# Substitutions in a nanobody against a DUF5753 domain-containing protein

The target is a DUF5753 domain-containing protein.

Target sequence: MNTWATWTTQGVLAGHGGVRTVEVGVITGDLTLHTMWIDGEARLTVQYSGALDWFTVEGSPVPAADEATAREVHQRMVEAVKTGGGATAPAQG

Starting nanobody, numbered sequentially along the chain: EVKLVESGGGLVQPGGSLRLSCAASGFTSSIEAMAWYRQTPGKQRDLVADIFINGYTRYGDSVKGRFTISRDNTKNTVYLQMNSLKPEDTAVYYCTARKYVGDRTLPDNVSWGQGTQVTVSS

The two are predicted to dock like this:
């Protein structure tokens, strides 16, 4: 039984208005998105692709009762980043 | 394959401190998490501490507040600072690395180091 899982999507081109982060505000450009499901939560972080520093997506962590829910949160976050407009963590339940 | 080399084990008195190091080499670009486990004779390996690529950490209940895991991403090296050591911390300490499988990482896809002995005794 898995106690955690992660998903990483590289090369996400942020839409105009980018994604909101706790540490540095709005970032945009070629981003890499990481979602970690652990302890009933999905934790969403983002970096400029190829960089070392990770930033927390505003609204993260979000509740996720199981791995499948967290995977859906990751997929929705990827699409939200592509849309831009100051994207934040999707509410999932 | 990831190669893991532990160092820093040894003999220490109760209340003392040690710092373990684990250097990862080989196919390191896909490492999601590194961790320390420990094992005493006749028992299963227990999680001591995890550190994930995003900086998230977690600790086993018996070491919280006494041990700190950290990582130097520029060197693919993790450290375990062990303070306030007790005789029950005596064990072989193993470094582990978990890698992506595709775009996803699961806790049971793991590489192990050879281990380093820590002995806490008067």
């Amino acid at each position: 039984m898995n106690t955690w899982a992660t998903w990483t999507t590289q090369g996400v081109l942020a839409g105009h208005g980018g994604v909101r982060t706790v540490e540095v505000g709005v970032i945009t450009g070629d981003l890499t998105l990481h979602t970690m499901w652990i302890d009933g939560e999905a934790r969403l972080t983002v970096q400029y692709s190829g960089a070392l520093d990770w930033f927390t997506v505003e609204g993260s962590p979000v509740p996720a009762a199981d791995e499948a829910t967290a995977r859906e949160v990751h997929q929705r976050m990827v699409e939200a980043v592509k849309t831009g407009g100051g994207a934040t963590a999707p509410a999932q339940g | 394959e990831v190669k893991l080399v532990e160092s820093g084990g040894g003999l220490v008195q109760p209340g003392g401190s040690l710092r373990l190091s684990c250097a990862a080499s080989g196919f390191t670009s896909s490492i999601e998490a590194m961790a320390w486990y420990r094992q005493t004779p006749g028992k299963q390996r227990d999680l001591v501490a995890d550190i994930f690529i995003n900086g998230y950490t977690r600790y086993g209940d018996s070491v919280k507040g006494r041990f700190t895991i950290s990582r130097d991403n520029t060197k693919n090296t993790v450290y375990l600072q062990m303070n306030s050591l007790k005789p029950e911390d005596t064990a072989v300490y193993y470094c582990t690395a978990r890698k992506y499988v595709g775009d996803r990482t699961l806790p049971d896809n793991v590489s192990w180091g050879q281990g380093t002995q820590v002995t806490v005794s008067s």

All structures, and all gains or losses in binding, are computed rather than measured.

## E32Y/N54W/D103V

In the starting nanobody, the current lead, E32 (CDR1) touches target W4 and hydrogen-bonds to target T6 and H34. N54 (CDR2) rests against target H34 and T45, and D103 (CDR3) forms a backbone hydrogen bond with target T8. Due to E32Y/N54W/D103V, the predicted interaction is severely undermined. No reliable pose emerges, and this design alone cannot separate the three effects.

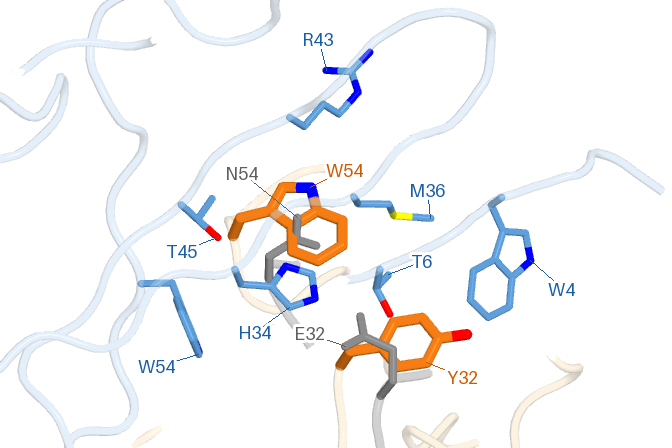
E32Y and N54W, with old side chains in gray and new ones in orange, near target W4, T6, H34 and T45 in blue. Dashes in these pictures mark polar contacts in a single prediction; the text goes by what most predictions agree on, which may be fewer bonds.

## I53F

Binder I53, in CDR2, lies against target H34 and W54. Computationally, the binder carrying I53F binds far less favorably than the current lead. It cannot be placed with confidence, possibly because the rigid aromatic ring fits this space poorly.

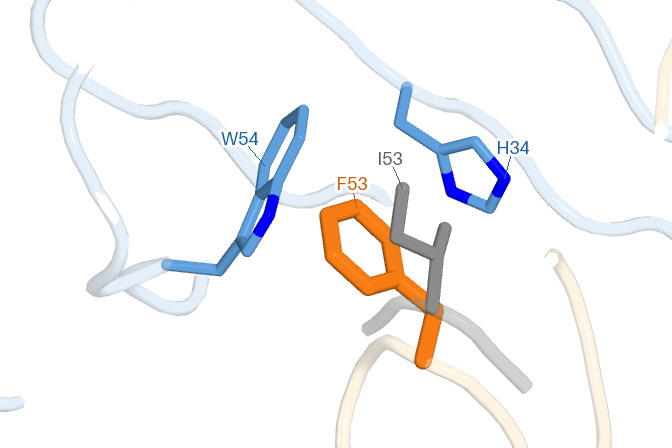
I53F beside target H34 and W54.

## E32Y

This design changes only binder E32, the neighbor of target W4, T6 and H34. Predicted affinity with E32Y is heavily compromised. No dependable pose results, so this substitution could by itself account for the triple design's loss. Tyrosine probably both disrupts the carboxylate's hydrogen bonds and crowds the site.

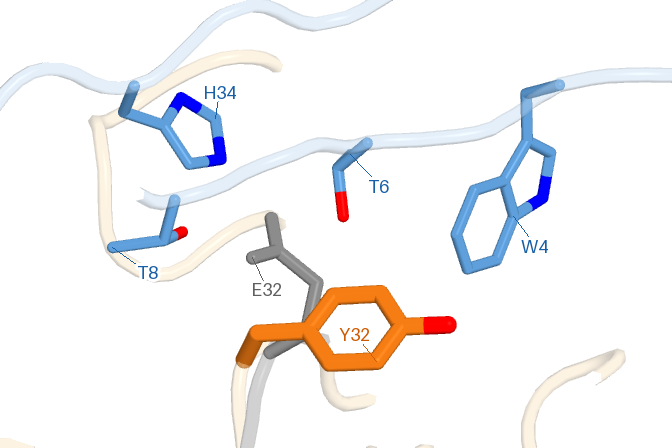
E32Y laid onto the earlier design's pose, with target W4, T6, T8 and H34.

## F52I

Binder F52, in CDR2, sits against target W4 and M36. The sequence containing F52I is predicted to bind much more loosely. Its placement is uncertain, but the loss suggests that a branched aliphatic group cannot replace the broad, flat ring.

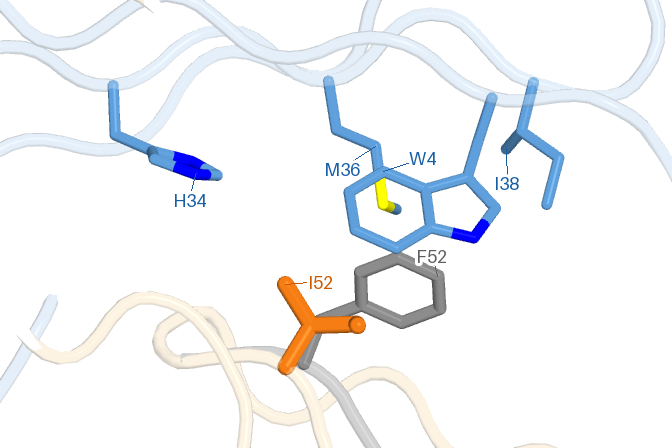
F52I among target W4, H34, M36 and I38.

## Y100I/L106N/V110A

In CDR3, Y100 contacts target T8, L106 contacts target N2, and V110 has no consistent partner. Introduced into the current lead, Y100I/L106N/V110A produces a large gain in predicted binding, and all three substitutions are carried forward.

I100 only grazes T8, N106 still meets N2, and A110 remains without steady contact. Binder A33 now reaches target W4, while binder T105 loses a hydrogen bond to target T6 but keeps their backbone pairing. These contacts do not readily explain the gain, and no single substitution can be credited.

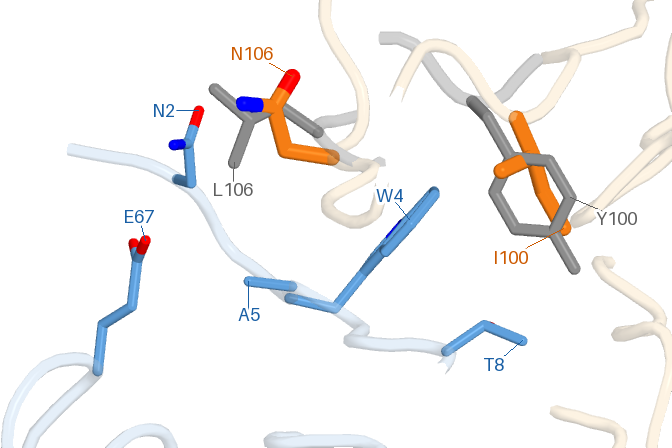
L106N and Y100I with target N2, W4, A5 and T8.

## E32A

Binder E32 touches target W4 and hydrogen-bonds to target T6 and H34. Due to E32A, the modelled interaction is undermined. Alanine keeps only a marginal contact with T6. Losses with both a smaller and a larger residue suggest that glutamate's reach and hydrogen bonding matter.

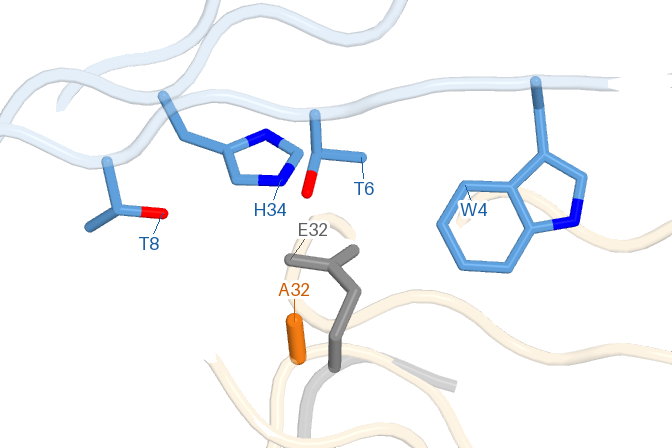
E32A with target W4, T6, T8 and H34.

## R104K

In CDR3, R104 lies against target W7 and forms a salt bridge with target E67. Computationally, the binder carrying R104K binds comparably to the current lead, which is retained. Lysine preserves both interactions, so a long, positively charged side chain appears sufficient.

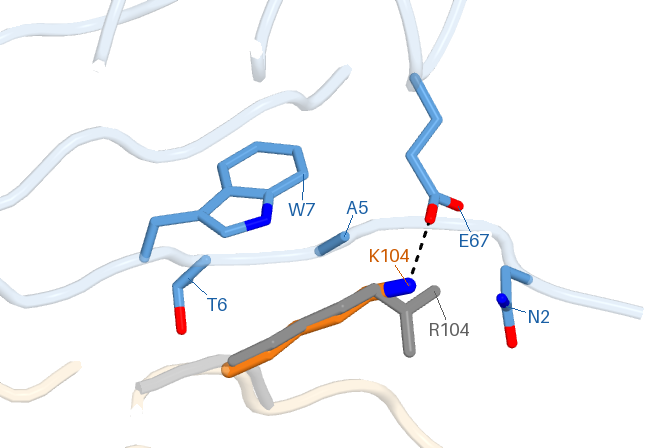
R104K near target W7 and E67.

## Y56E

In CDR2, Y56 contacts target M36, I38 and R43 and hydrogen-bonds to target D39. Predicted affinity with Y56E is essentially unaltered, and the substitution is not kept.

Glutamate retains M36 and forms a salt bridge with R43, which may offset the loss of I38 and D39. Nearby, binder I53 and N54 gain hydrogen bonds to target W54 and T45, respectively, while binder F52 leaves target I38 and I53 leaves target H34.

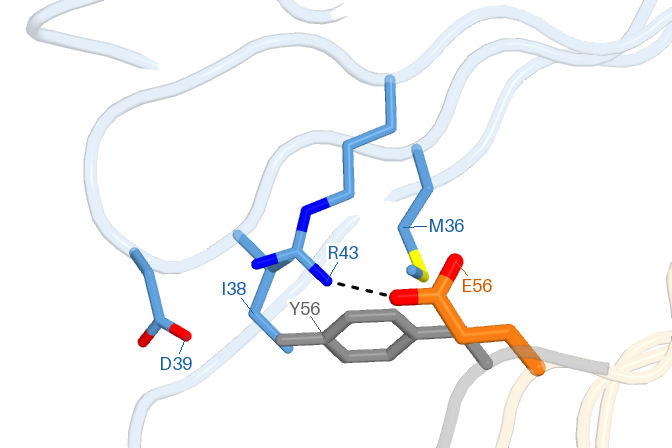
Y56E with target M36, I38, D39 and R43.

## F52N

In the current lead, F52 contacts target W4, M36 and I38. The sequence containing F52N is expected to bind far more loosely. No credible pose is found. A small polar amide is probably a poor match for this nonpolar patch and, like isoleucine, lacks the ring.

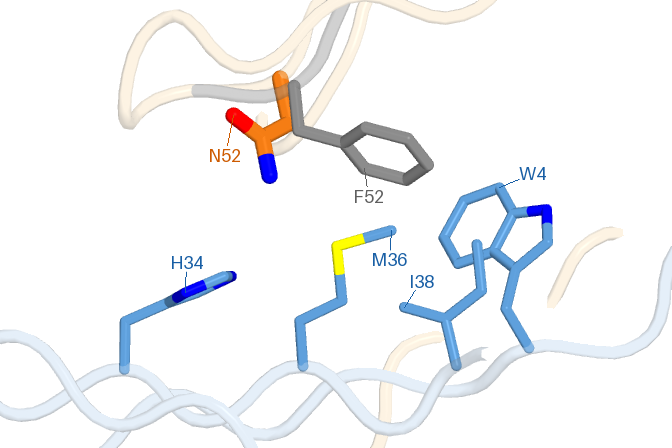
F52N among target W4, H34, M36 and I38.

## F52N/R58I/P107Y

Binder F52 covers target W4, M36 and I38, R58 (CDR2) also touches I38, and P107 (CDR3) meets target N2 and W4. Introduced into the current lead, F52N/R58I/P107Y produces a large loss in predicted binding.

The binder shifts: N52 hydrogen-bonds to target H34, I58 takes over the nonpolar patch, and Y107 touches target A5 and hydrogen-bonds to target E67. Binder E32 loses its packing against target W4 and T6. The new contacts apparently do not make up for the original arrangement.

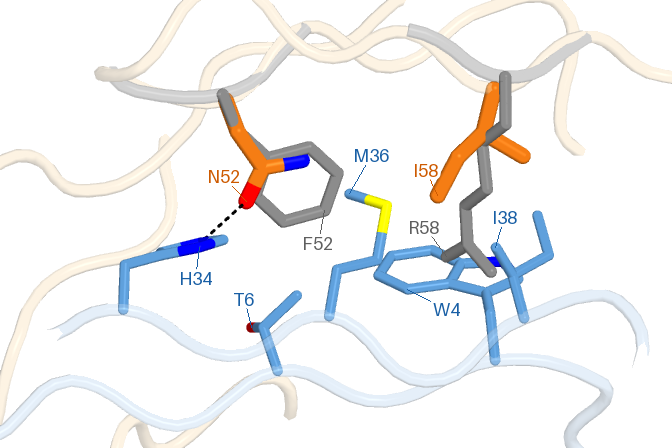
R58I and F52N near target W4, H34, M36 and I38, with the old binder laid onto the new pose.

## Y56Q/T105I/P107S

Binder Y56 engages target M36, I38, D39 and R43. In CDR3, T105 touches target W4 and pairs with the target T6 backbone, while P107 meets target N2 and W4. Due to Y56Q/T105I/P107S, the predicted interaction is greatly weakened.

Q56 keeps only M36, I105 preserves the threonine's contacts, and S107 adds hydrogen bonds to the W4 backbone. Binder I53 and N54 both lose target H34. Shedding tyrosine's contacts without glutamate's salt bridge may contribute, although no substitution is isolated.

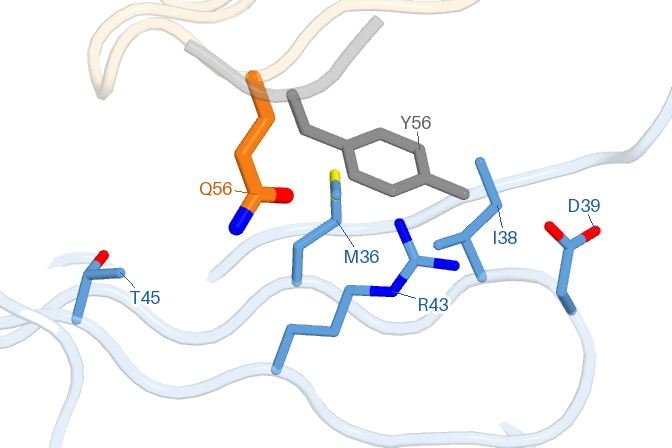
Y56Q with target M36, I38, D39 and R43.

## P107V

Here binder P107, which rests on target N2 and W4, changes alone. Computationally, the binder carrying P107V binds about as well as the current lead and does not replace it. Valine keeps only W4, suggesting that the N2 contact is dispensable.

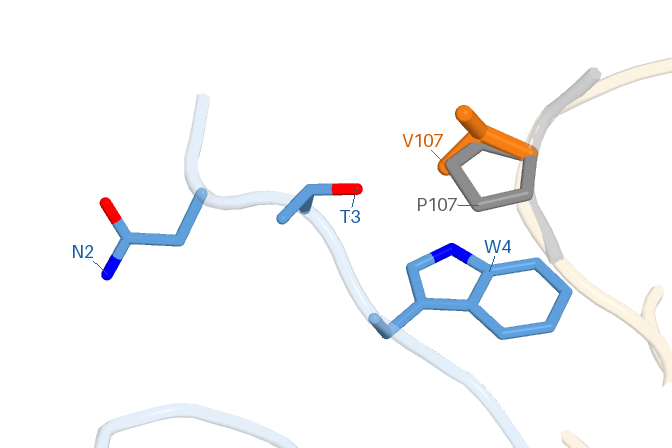
P107V beside target N2, T3 and W4.

## I53R

Binder I53 presents a compact nonpolar group to target H34 and W54. Predicted affinity with I53R is compromised. Arginine keeps both contacts and adds a backbone hydrogen bond to W54, but binder F52 loses target I38 and binder Y56 loses its bond to target D39. As with phenylalanine, extra bulk may disturb the seating of CDR2.

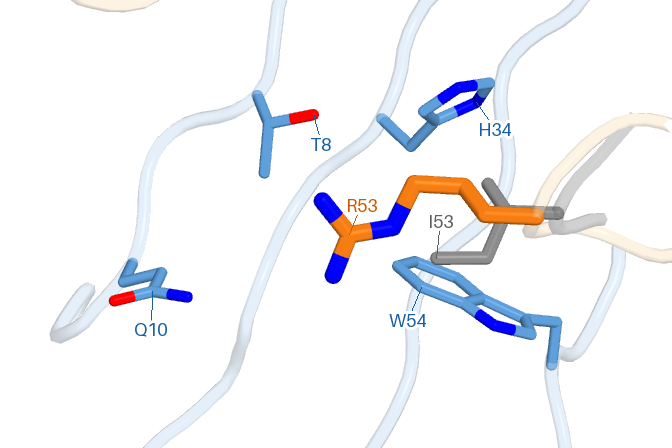
I53R with target T8, Q10, H34 and W54.

## P107G

The ring of binder P107 restrains the CDR3 backbone and contacts target N2 and W4. The sequence containing P107G is predicted to bind more tightly and becomes the current lead. Glycine scarcely reaches W4, so direct contact does not explain the gain. It may allow a backbone conformation that proline and valine both resist.

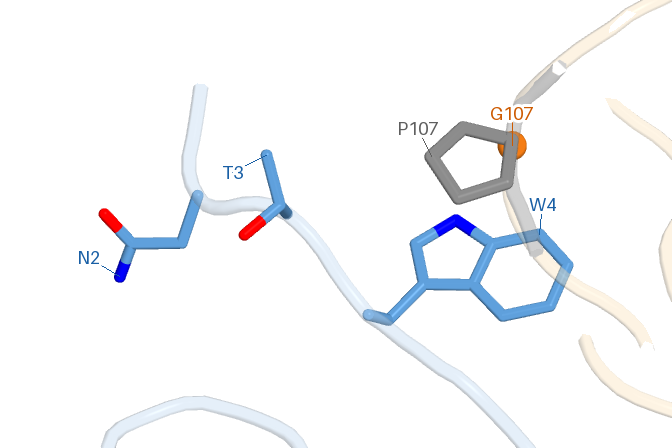
P107G beside target N2, T3 and W4.

## N106F

In the current lead, CDR3 residue N106 sits against target A5. Introducing N106F produces a large loss in computed binding. Phenylalanine only brushes target W4, A5 and E67, and binder R58 loses a hydrogen bond to the target N2 backbone. The site seems to offer no pocket for a large nonpolar group.

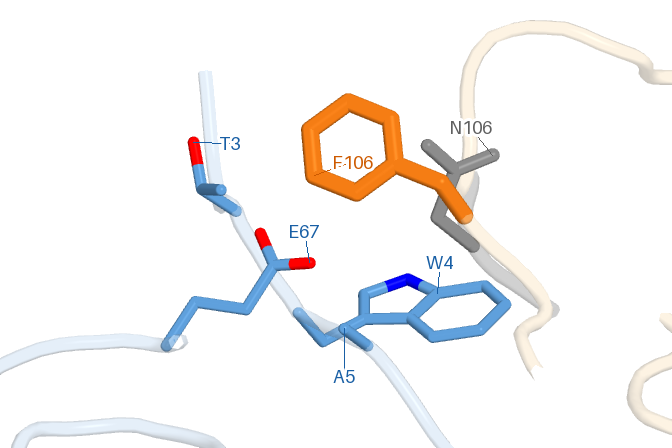
N106F near target W4, A5 and E67.

## R98V

Binder R98, in CDR3, lies against target W4. Due to R98V, the predicted interaction is reinforced, and this design becomes the current lead. Valine has the same partner, so the contacts alone give no explanation. A compact nonpolar group may meet the indole ring without the cost of partly burying a flexible, charged chain.

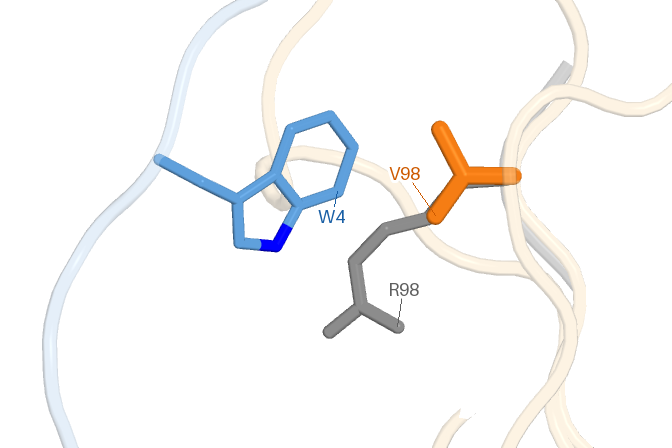
R98V beside target W4.

## N54H

Binder N54 contacts target H34 and T45. Computationally, the binder carrying N54H binds much less favorably than the current lead. Histidine hydrogen-bonds to T45 and touches target W54, but neither it nor binder I53 rests on H34. The larger ring may displace this part of CDR2.

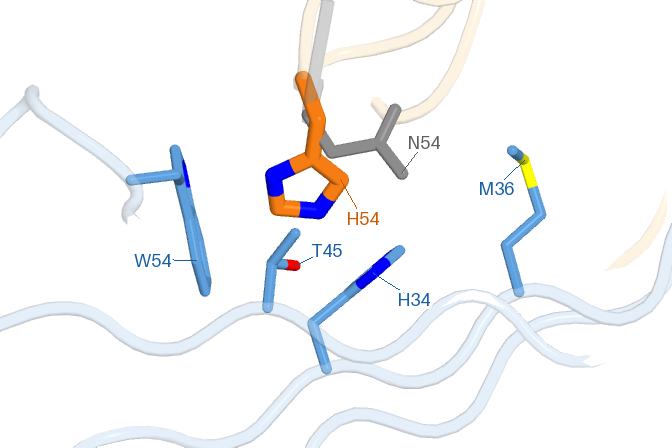
N54H with target H34, M36, T45 and W54.

## R58L

Binder R58 now touches target M1 and I38 and hydrogen-bonds to the target N2 backbone. Predicted affinity with R58L is about the same, and arginine stays. Leucine contacts N2 and I38 without the hydrogen bond, and binder F52 loses I38. The charge appears unnecessary here.

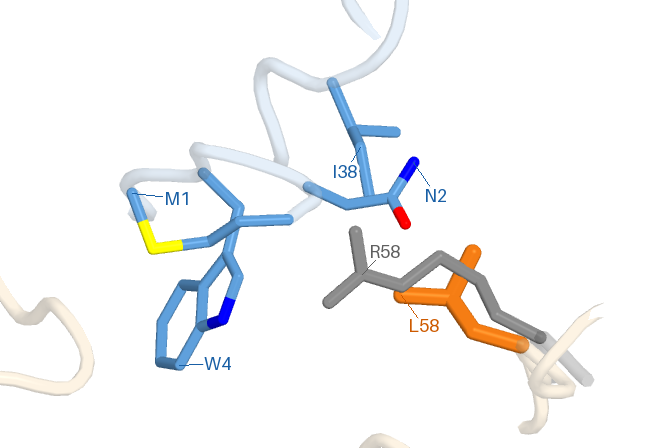
R58L with target M1, N2, W4 and I38.

## N54P

Binder N54 places a small amide against target H34 and T45. The sequence containing N54P is predicted to bind far more loosely. Proline keeps T45 but exchanges H34 for target W54, while binder R58 gains a salt bridge with target D39. As with histidine, losing H34 may be costly, and proline may also strain the loop.

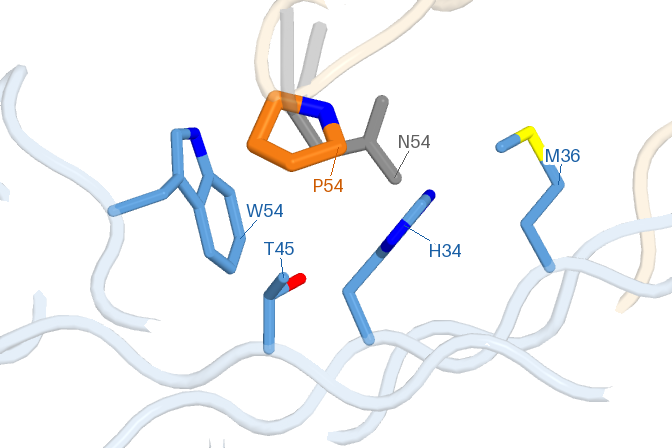
N54P with target H34, M36, T45 and W54.

## R98V/Y100I/L106N/P107G/V110A

The best design in the series carries these five CDR3 substitutions. It is predicted to bind far better than the starting nanobody, with a confidently modelled interface.

Final sequence: EVKLVESGGGLVQPGGSLRLSCAASGFTSSIEAMAWYRQTPGKQRDLVADIFINGYTRYGDSVKGRFTISRDNTKNTVYLQMNSLKPEDTAVYYCTAVKIVGDRTNGDNASWGQGTQVTVSS

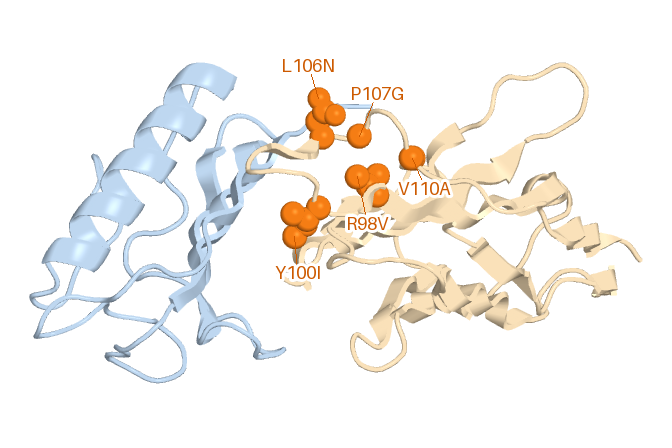
The whole complex, with the target in pale blue, the binder in pale orange and the side chains that differ from the start as orange spheres.

The predictions favor a binder that surrounds target W4 and covers the strand bearing target H34, M36 and I38. On the binder, this means a hydrogen-bonding glutamate at 32, an aromatic ring at 52, a compact nonpolar residue at 53 and asparagine at 54. Position 56 accepts tyrosine or a glutamate paired with target R43, and position 58 accepts arginine or leucine.

In CDR3, the favored design pairs the backbones of D103 and T105 with target T8 and T6, and holds a positive charge at 104 against target E67. Valine is preferred to arginine at 98, and glycine to proline or valine at 107. The predictions disfavor tyrosine or alanine at 32, removal of the ring at 52, bulkier residues at 53 or 106, and histidine or proline at 54, even where a replacement adds a hydrogen bond.